Ranking nanobody variants against an ArnR1-like winged helix-turn-helix protein

The target was an ArnR1-like winged helix-turn-helix domain-containing protein from Nitrososphaerota: MKYRSRADICTEILKIADRGTSKTKIMYGAYLSFTQLREYLKLLLDNGMLSFDEKTMQYRTTETGHNFIKMYERIDQMFDRKQQTGSEKG

The starting binder was a nanobody of 117 residues: EVQLVESGGGLVQPGRSLTLSCAASGSISSYEVMGWYRQAPGKQRELVAAILVQLAQYADSVKGRFTISRDNAKNSIYLQMNSLRPEDTALYYCARIVLGTTVEIYWGQGTQVTVSS

A model of the two together, with the target as the first chain:
């Protein structure tokens, strides 16, 4: 379990924030340190994948963020995954 | 049409490192998917690494050893290959991957990497 790529972490955050969530829920839900949380929130906000509402203090995944999740999944399917034998069906 | 030119391949000993470069003839957007494929003798071409925006994905065989990056100001992408193994021997291709209704892939000419004692 354990090692997650930066893309894996970003995707997880975007899924957590689908309907809006707090910074604290993102940190604990995605198992991030405070330093990692700050880094990933900046990355997602700067790229328009996440938005922040100052009134509610909530982060919400944007349309761009949902599109990124879909594209990430399409790209992931293009890799030859040797360990996928248990779940794929033609 | 963007043309892709790879460089940086060579003959190296196991355990050593190489950096591959790919120069594009035109602008590369952060929202374009770029990648590296490789083809070993007698095998099919396989996707090794892909990058969308600043976020990378890797084949299981290279995770932790290879790093893809992009520099849009230089219209270039890179593949840092550490801890090279004989099984990494292949012709490496830079690719632009277009995710429309179907997947379209535009290739460079390739650069040879040979890992041998």
């Amino acid at each position: 379990m354990k090692y997650r790529s930066r893309a894996d972490i970003c995707t997880e955050i975007l899924k957590i924030a689908d309907r809006g969530t707090s910074k604290t829920k993102i940190m604990y839900g995605a198992y991030l340190s405070f330093t990692q949380l700050r880094e990933y929130l900046k990355l997602l906000l700067d790229n328009g994948m996440l938005s922040f509402d100052e009134k509610t203090m909530q982060y919400r995944t944007t349309e761009t963020g949902h599109n990124f999740i879909k594209m990430y999944e399409r790209i992931d399917q293009m890799f030859d995954r040797k360990q996928q034998t248990g779940s794929e069906k033609g | 049409e963007v043309q892709l030119v790879e460089s940086g391949g060579g003959l190296v000993q196991p355990g050593r490192s190489l950096t591959l470069s790919c120069a594009a003839s035109g602008s590369i957007s952060s929202y374009e998917v770029m990648g590296w494929y490789r083809q070993a003798p007698g095998k099919q071409r396989e996707l090794v690494a892909a990058i969308l925006v600043q976020l990378a994905q890797y084949a299981d065989s290279v995770k932790g050893r290879f790093t893809i990056s992009r520099d849009n100001a230089k219209n270039s992408i890179y593949l840092q290959m550490n801890s090279l193994r004989p099984e990494d021997t292949a012709l490496y291709y830079c690719a632009r991957i277009v995710l429309g209704t179907t997947v379209e892939i535009y290739w460079g000419q390739g650069t040879q990497v040979t890992v041998s004692s």

The site was largely helical and hydrophobic. With each chain numbered sequentially, rather than by an antibody scheme, the binder's CDR2 loop lay against target residues R6, A7, C10, L43, F68, M71, Y72, I75 and F79. CDR3 covered target M71, R74, I75 and M78, CDR1 reached target I75, and framework residue L47 rested on target M78 and F79. All structures and effects described here were predicted by a structural model and remain unverified by experiment. Each design was made from the best one so far, the incumbent, and compared with it.

Design 1 was L52W+Y58Q. In CDR2, L52 lay against target F68, M71 and I75, and Y58 made a backbone hydrogen bond to target R81. The pair ranked worse than the start. W52 reached target M49 but left I75, Q58 lacked the bond to R81, and binder L99 lost its hydrogen bond to target R74. The bulky indole may have displaced the loops, although either edit could have been responsible.

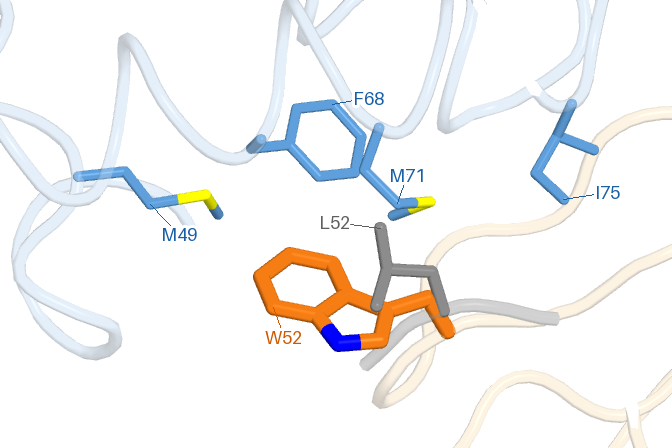
L52W is shown with target M49, F68, M71 and I75, the old side chain in gray, the new one in orange and the target residues in blue. Here and below, any dashes link polar atoms that lie close in one sampled model; only those that persist from model to model count as bonds in the text.

Design 2, T101E, changed a CDR3 residue that only grazed target R74. The edit was predicted to be tolerated, without displacing the incumbent. Glutamate can pair with arginine, but E101 stayed just as peripheral and formed no salt bridge.

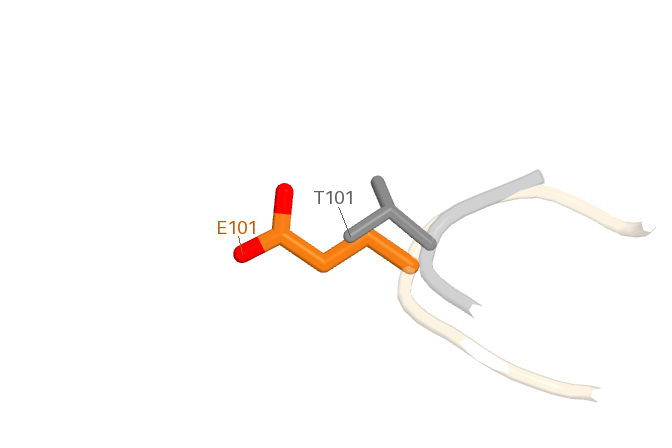
T101E is shown, with no target residue near enough to draw.

Design 3 combined L55V+L99N. L55 in CDR2 sat among target R6, A7, C10 and F68, while L99 in CDR3 covered target M71, R74 and I75 and made a backbone hydrogen bond to R74. This design came out behind in the prediction. V55 no longer reached R6, and N99 hydrogen-bonded to R74 but kept its packing only with M71. Binder I97 also left target M78. A shorter side chain and a more polar one probably buried less of the hydrophobic surface.

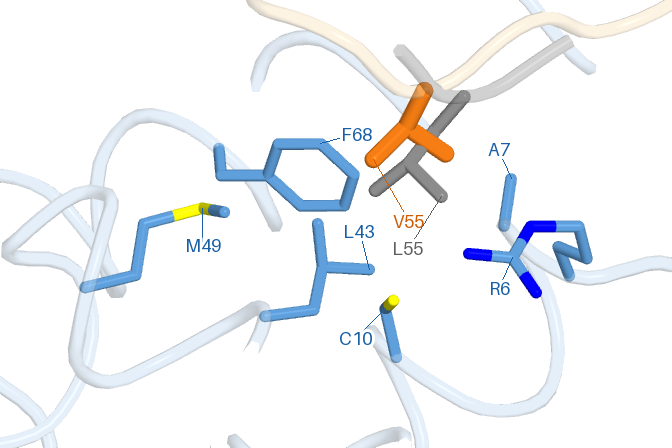
L55V is shown among target R6, A7, C10, L43, M49 and F68.

Design 4 was Y58N+V103F. Y58 had its backbone bond to target R81, and V103 in CDR3 touched target M78. The combination was predicted to be damaging. N58 lacked the bond, and F103 found no partner beyond M78, while binder Q57 and L99 both withdrew from target I75. Poorer coverage of I75 may explain the result, but neither edit was tested alone.

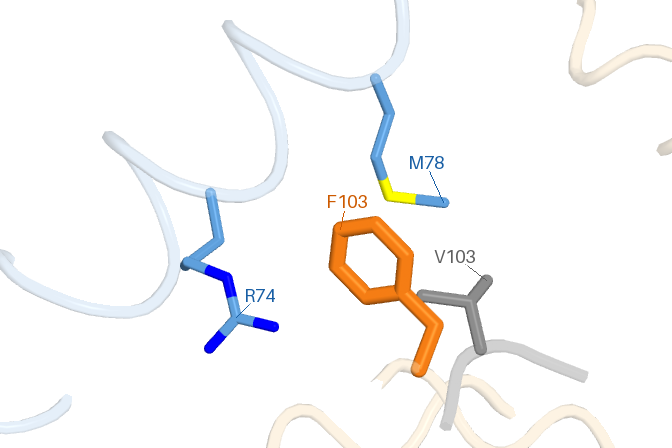
V103F is shown beside target R74 and M78.

Design 5, L52D, put a charge in place of the leucine that met target F68, M71 and I75. It ranked about level with the incumbent, which was retained. D52 only skimmed F68 and M71, but binder A56 gained a backbone hydrogen bond to target S5, and binder K63 a salt bridge to target D8. These may have offset the lost packing.

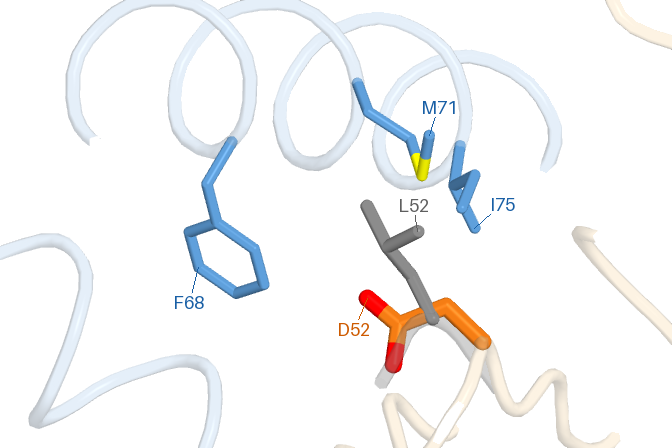
L52D is shown with target F68, M71 and I75.

Design 6, L55V+L99H, returned to the leucine beside target R6, A7, C10 and F68 and the one over target M71, R74 and I75. It ranked worse. V55 held only A7 and F68, and H99 only M71. Reduced hydrophobic contact was again the likely cause, though designs 3 and 6 shared L55V and so could not establish a separate cost at position 99.

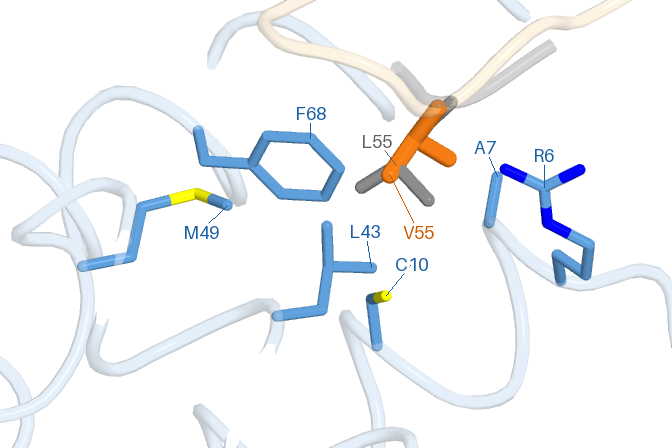
L55V is shown with target R6, A7, C10, L43, M49 and F68 around it.

Design 7 was A50V+Y58A, both in CDR2, where A50 touched target F79 and Y58 bonded to target R81. The prediction put it behind the incumbent. V50 added contact with target I75, but binder Q57 lost that same partner, binder V103 left target M78, and the R81 bond disappeared. The valine may have crowded its neighbors, or removal of the tyrosine may have mattered.

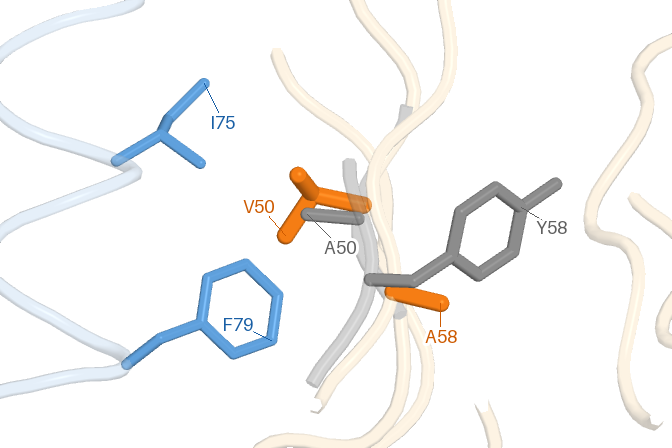
A50V+Y58A is shown with target I75 and F79.

Design 8, A56L, enlarged a CDR2 residue that lightly brushed target S5 and A7. The edit was predicted to be damaging. L56 made only marginal contact with A7, and binder L99 lost its backbone bond to target R74. There appeared to be no pocket here to receive a larger side chain.

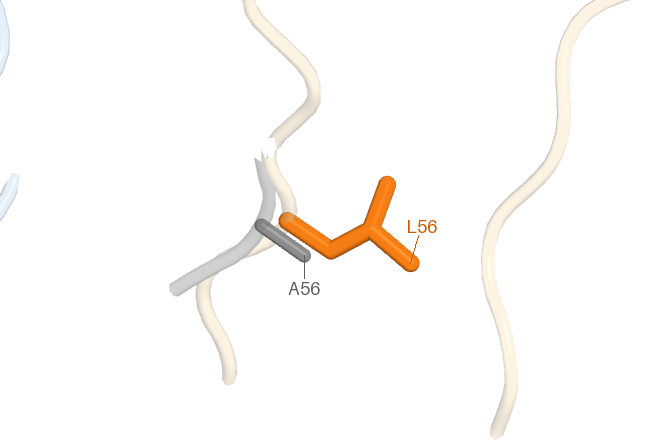
A56L is shown, with no target residue within drawing distance.

Design 9, A56Y, placed an aromatic ring at the same position near target S5 and A7. It ranked worse, and the model could not place the binder on the target with confidence. No contacts could be interpreted, but the result was consistent with a position unsuited to bulk.

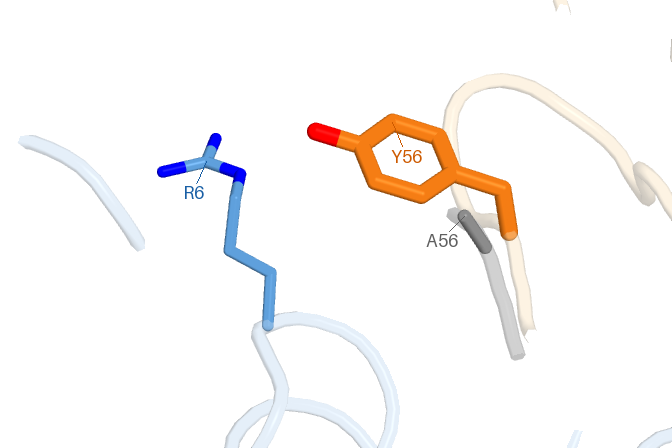
A56Y is shown with target R6.

Design 10, L55Y, replaced the leucine lodged among target R6, A7, C10 and F68. It came out behind in the prediction. Y55 exchanged R6 for target L43, and binder Q57 gained hydrogen bonds to the backbone of target Y72 and D76. New contacts therefore did not guarantee a better rank. Together with the valine designs, this suggested that leucine's size and shape suited the pocket.

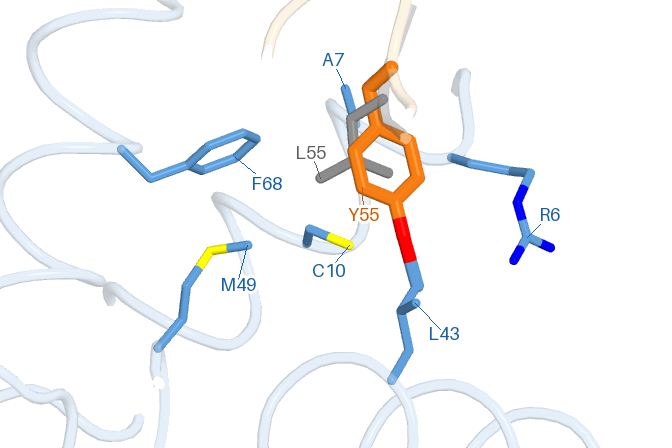
L55Y is shown among target R6, A7, C10, L43, M49 and F68.

Design 11, L99I, moved the branch point of the side chain lying over target M71, R74 and I75. The ranking was essentially unchanged, and the edit was not kept. I99 still lay against R74 and I75 but left M71, and the backbone bonds from binder positions 99 and 100 to R74 both vanished. Those bonds were apparently dispensable.

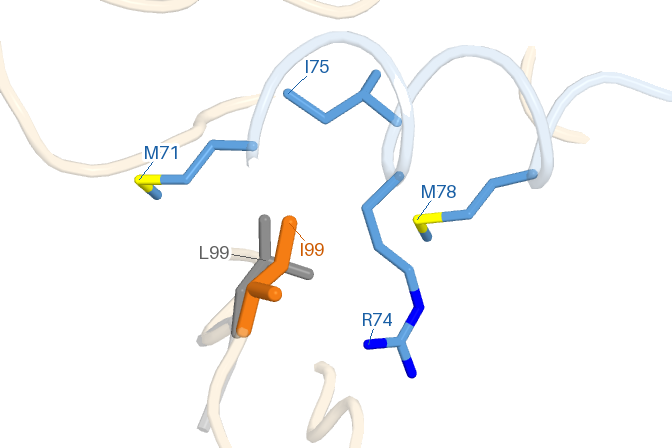
L99I is shown with target M71, R74, I75 and M78.

Design 12 was Y58L+G100Q, at residues that made backbone hydrogen bonds to target R81 and R74, respectively. The pair was predicted to be tolerated, and the start remained the incumbent. Q100 kept its bond, as a main-chain interaction can after substitution, although binder L99 lost its own. L58 lacked the R81 bond, so that loss alone probably did not explain designs 1, 4 and 7.

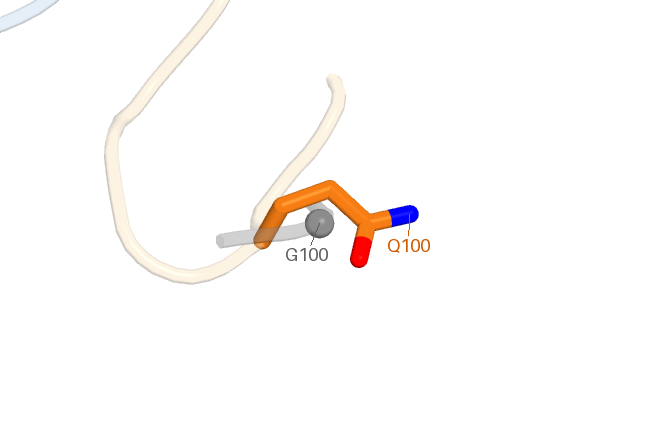
G100Q is shown, with no target residue close enough to include.

Design 13, V33P, altered the CDR1 residue resting on target I75. It ranked better and became the incumbent. P33 touched target M71 as well as I75, while binder L52 gave up I75. Proline offers a compact nonpolar ring and restricts the backbone, and either property may have helped seat the loop against the helix.

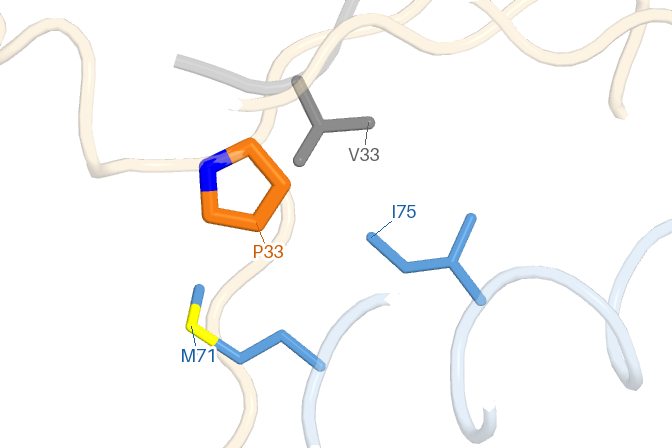
V33P is shown against target M71 and I75.

Design 14 added V53L to the P33 background. V53 in CDR2 had only slight contact with target N47 and F68. The design came out level in the prediction and was set aside. L53 settled against target M49 and F68, but the closer packing brought no evident benefit.

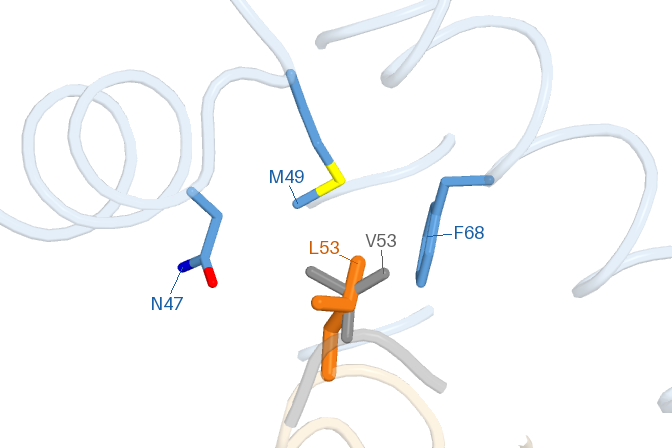
V53L is shown with target N47, M49 and F68.

Design 15, Q57I, changed a CDR2 glutamine lying on target Y72, I75 and F79. The edit was predicted to be advantageous and was carried forward with V33P. The binder shifted, bringing I57 against target F68, M71 and Y72. Binder L47 gained target I75 and binder L52 gained target M49, while binder P33 left I75. A hydrocarbon side chain probably suited this aromatic and sulfur-containing surface better than an amide, which is costly to bury without hydrogen-bond partners.

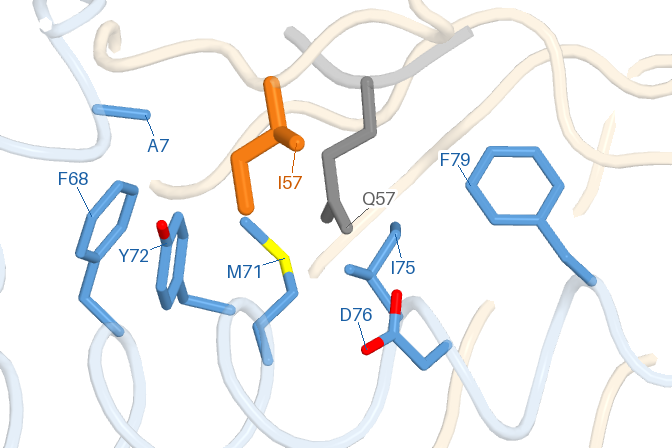
Q57I is shown with target A7, F68, M71, Y72, I75, D76 and F79.

Design 16, A50G, removed a methyl group that now touched target M71. It ranked about the same, so the alanine stayed. G50 scarcely reached target M71 or I75, which suggested that the methyl contributed little.

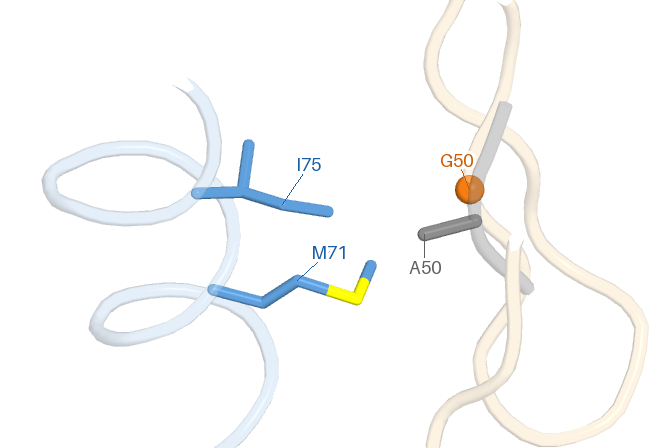
A50G is shown beside target M71 and I75.

Design 17, E104D, shortened a CDR3 side chain that had no consistent contact with the target. It ranked far worse. D104 had no consistent contact either, so the interface did not explain the result. The glutamate may have supported the conformation of CDR3 from within the nanobody.

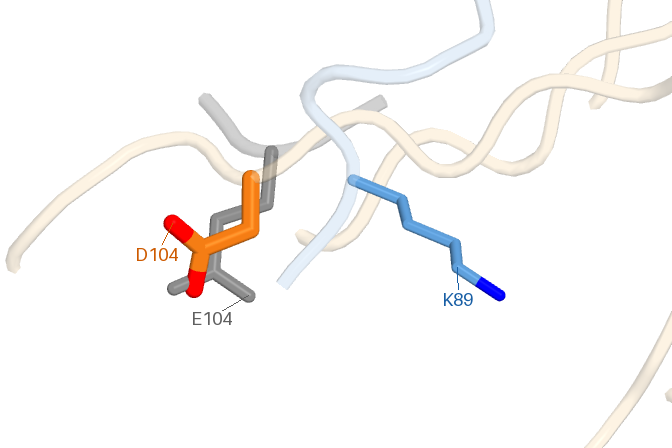
E104D is shown with target K89.

Design 18 was Y31F+A56G. Y31 in CDR1 lay against target T64, and A56 grazed target A7. The pair came out ahead in the prediction and was kept. The binder shifted again, with F31 meeting target N47 and M49 as well as T64, while G56 stayed marginal. Binder P33 regained target I75, binder V53 met target F68, and binder L52 exchanged target M49 for Y72. Losing the hydroxyl may have let the ring settle closer, and glycine may have eased the CDR2 turn, but the two contributions could not be separated.

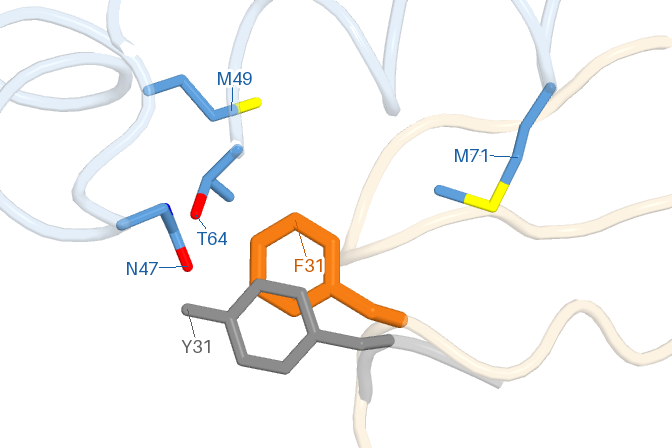
Y31F is shown with target N47, M49, T64 and M71, with the old binder superimposed on the new pose.

The best design overall carried Y31F+V33P+A56G+Q57I, ranked far better than the start and had a confidently predicted interface. Its sequence was: EVQLVESGGGLVQPGRSLTLSCAASGSISSFEPMGWYRQAPGKQRELVAAILVQLGIYADSVKGRFTISRDNAKNSIYLQMNSLRPEDTALYYCARIVLGTTVEIYWGQGTQVTVSS

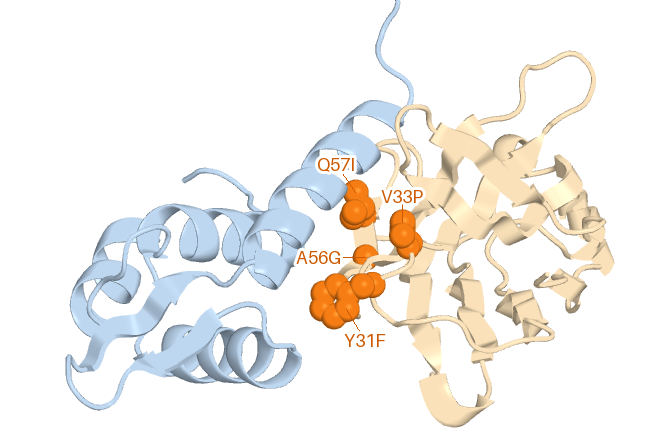
The whole final complex is shown with the target in pale blue, the binder in pale orange and the side chains that differ from the start as orange spheres.

Against this target, the predictions favored nonpolar side chains of well-matched size. CDR2 carried the center of the interface, with leucine at 55 against target R6, A7, C10 and F68, and isoleucine at 57 against target Y72, I75 and F79. Binder L52 lay in the same patch, although aspartate was tolerated there. In CDR1 they favored proline at 33 on target I75, and phenylalanine at 31 near target M49 when paired with glycine at 56. Leucine or isoleucine served at binder position 99 over target R74 and I75, while binder L47, I97 and V103 covered target M78.

The predictions disfavored bulk at binder position 56, tyrosine at 55 and, strongly, aspartate in place of E104. Valine at 50 or 55, aromatic residues at 52 or 103, and polar residues at 99 also warranted caution, though each was tested only in a pair, as were the replacements of Y58. Hydrogen bonds to target R74 and R81 could be lost without evident cost, and the designs that advanced were those that removed polar groups or changed backbone flexibility in CDR1 and CDR2.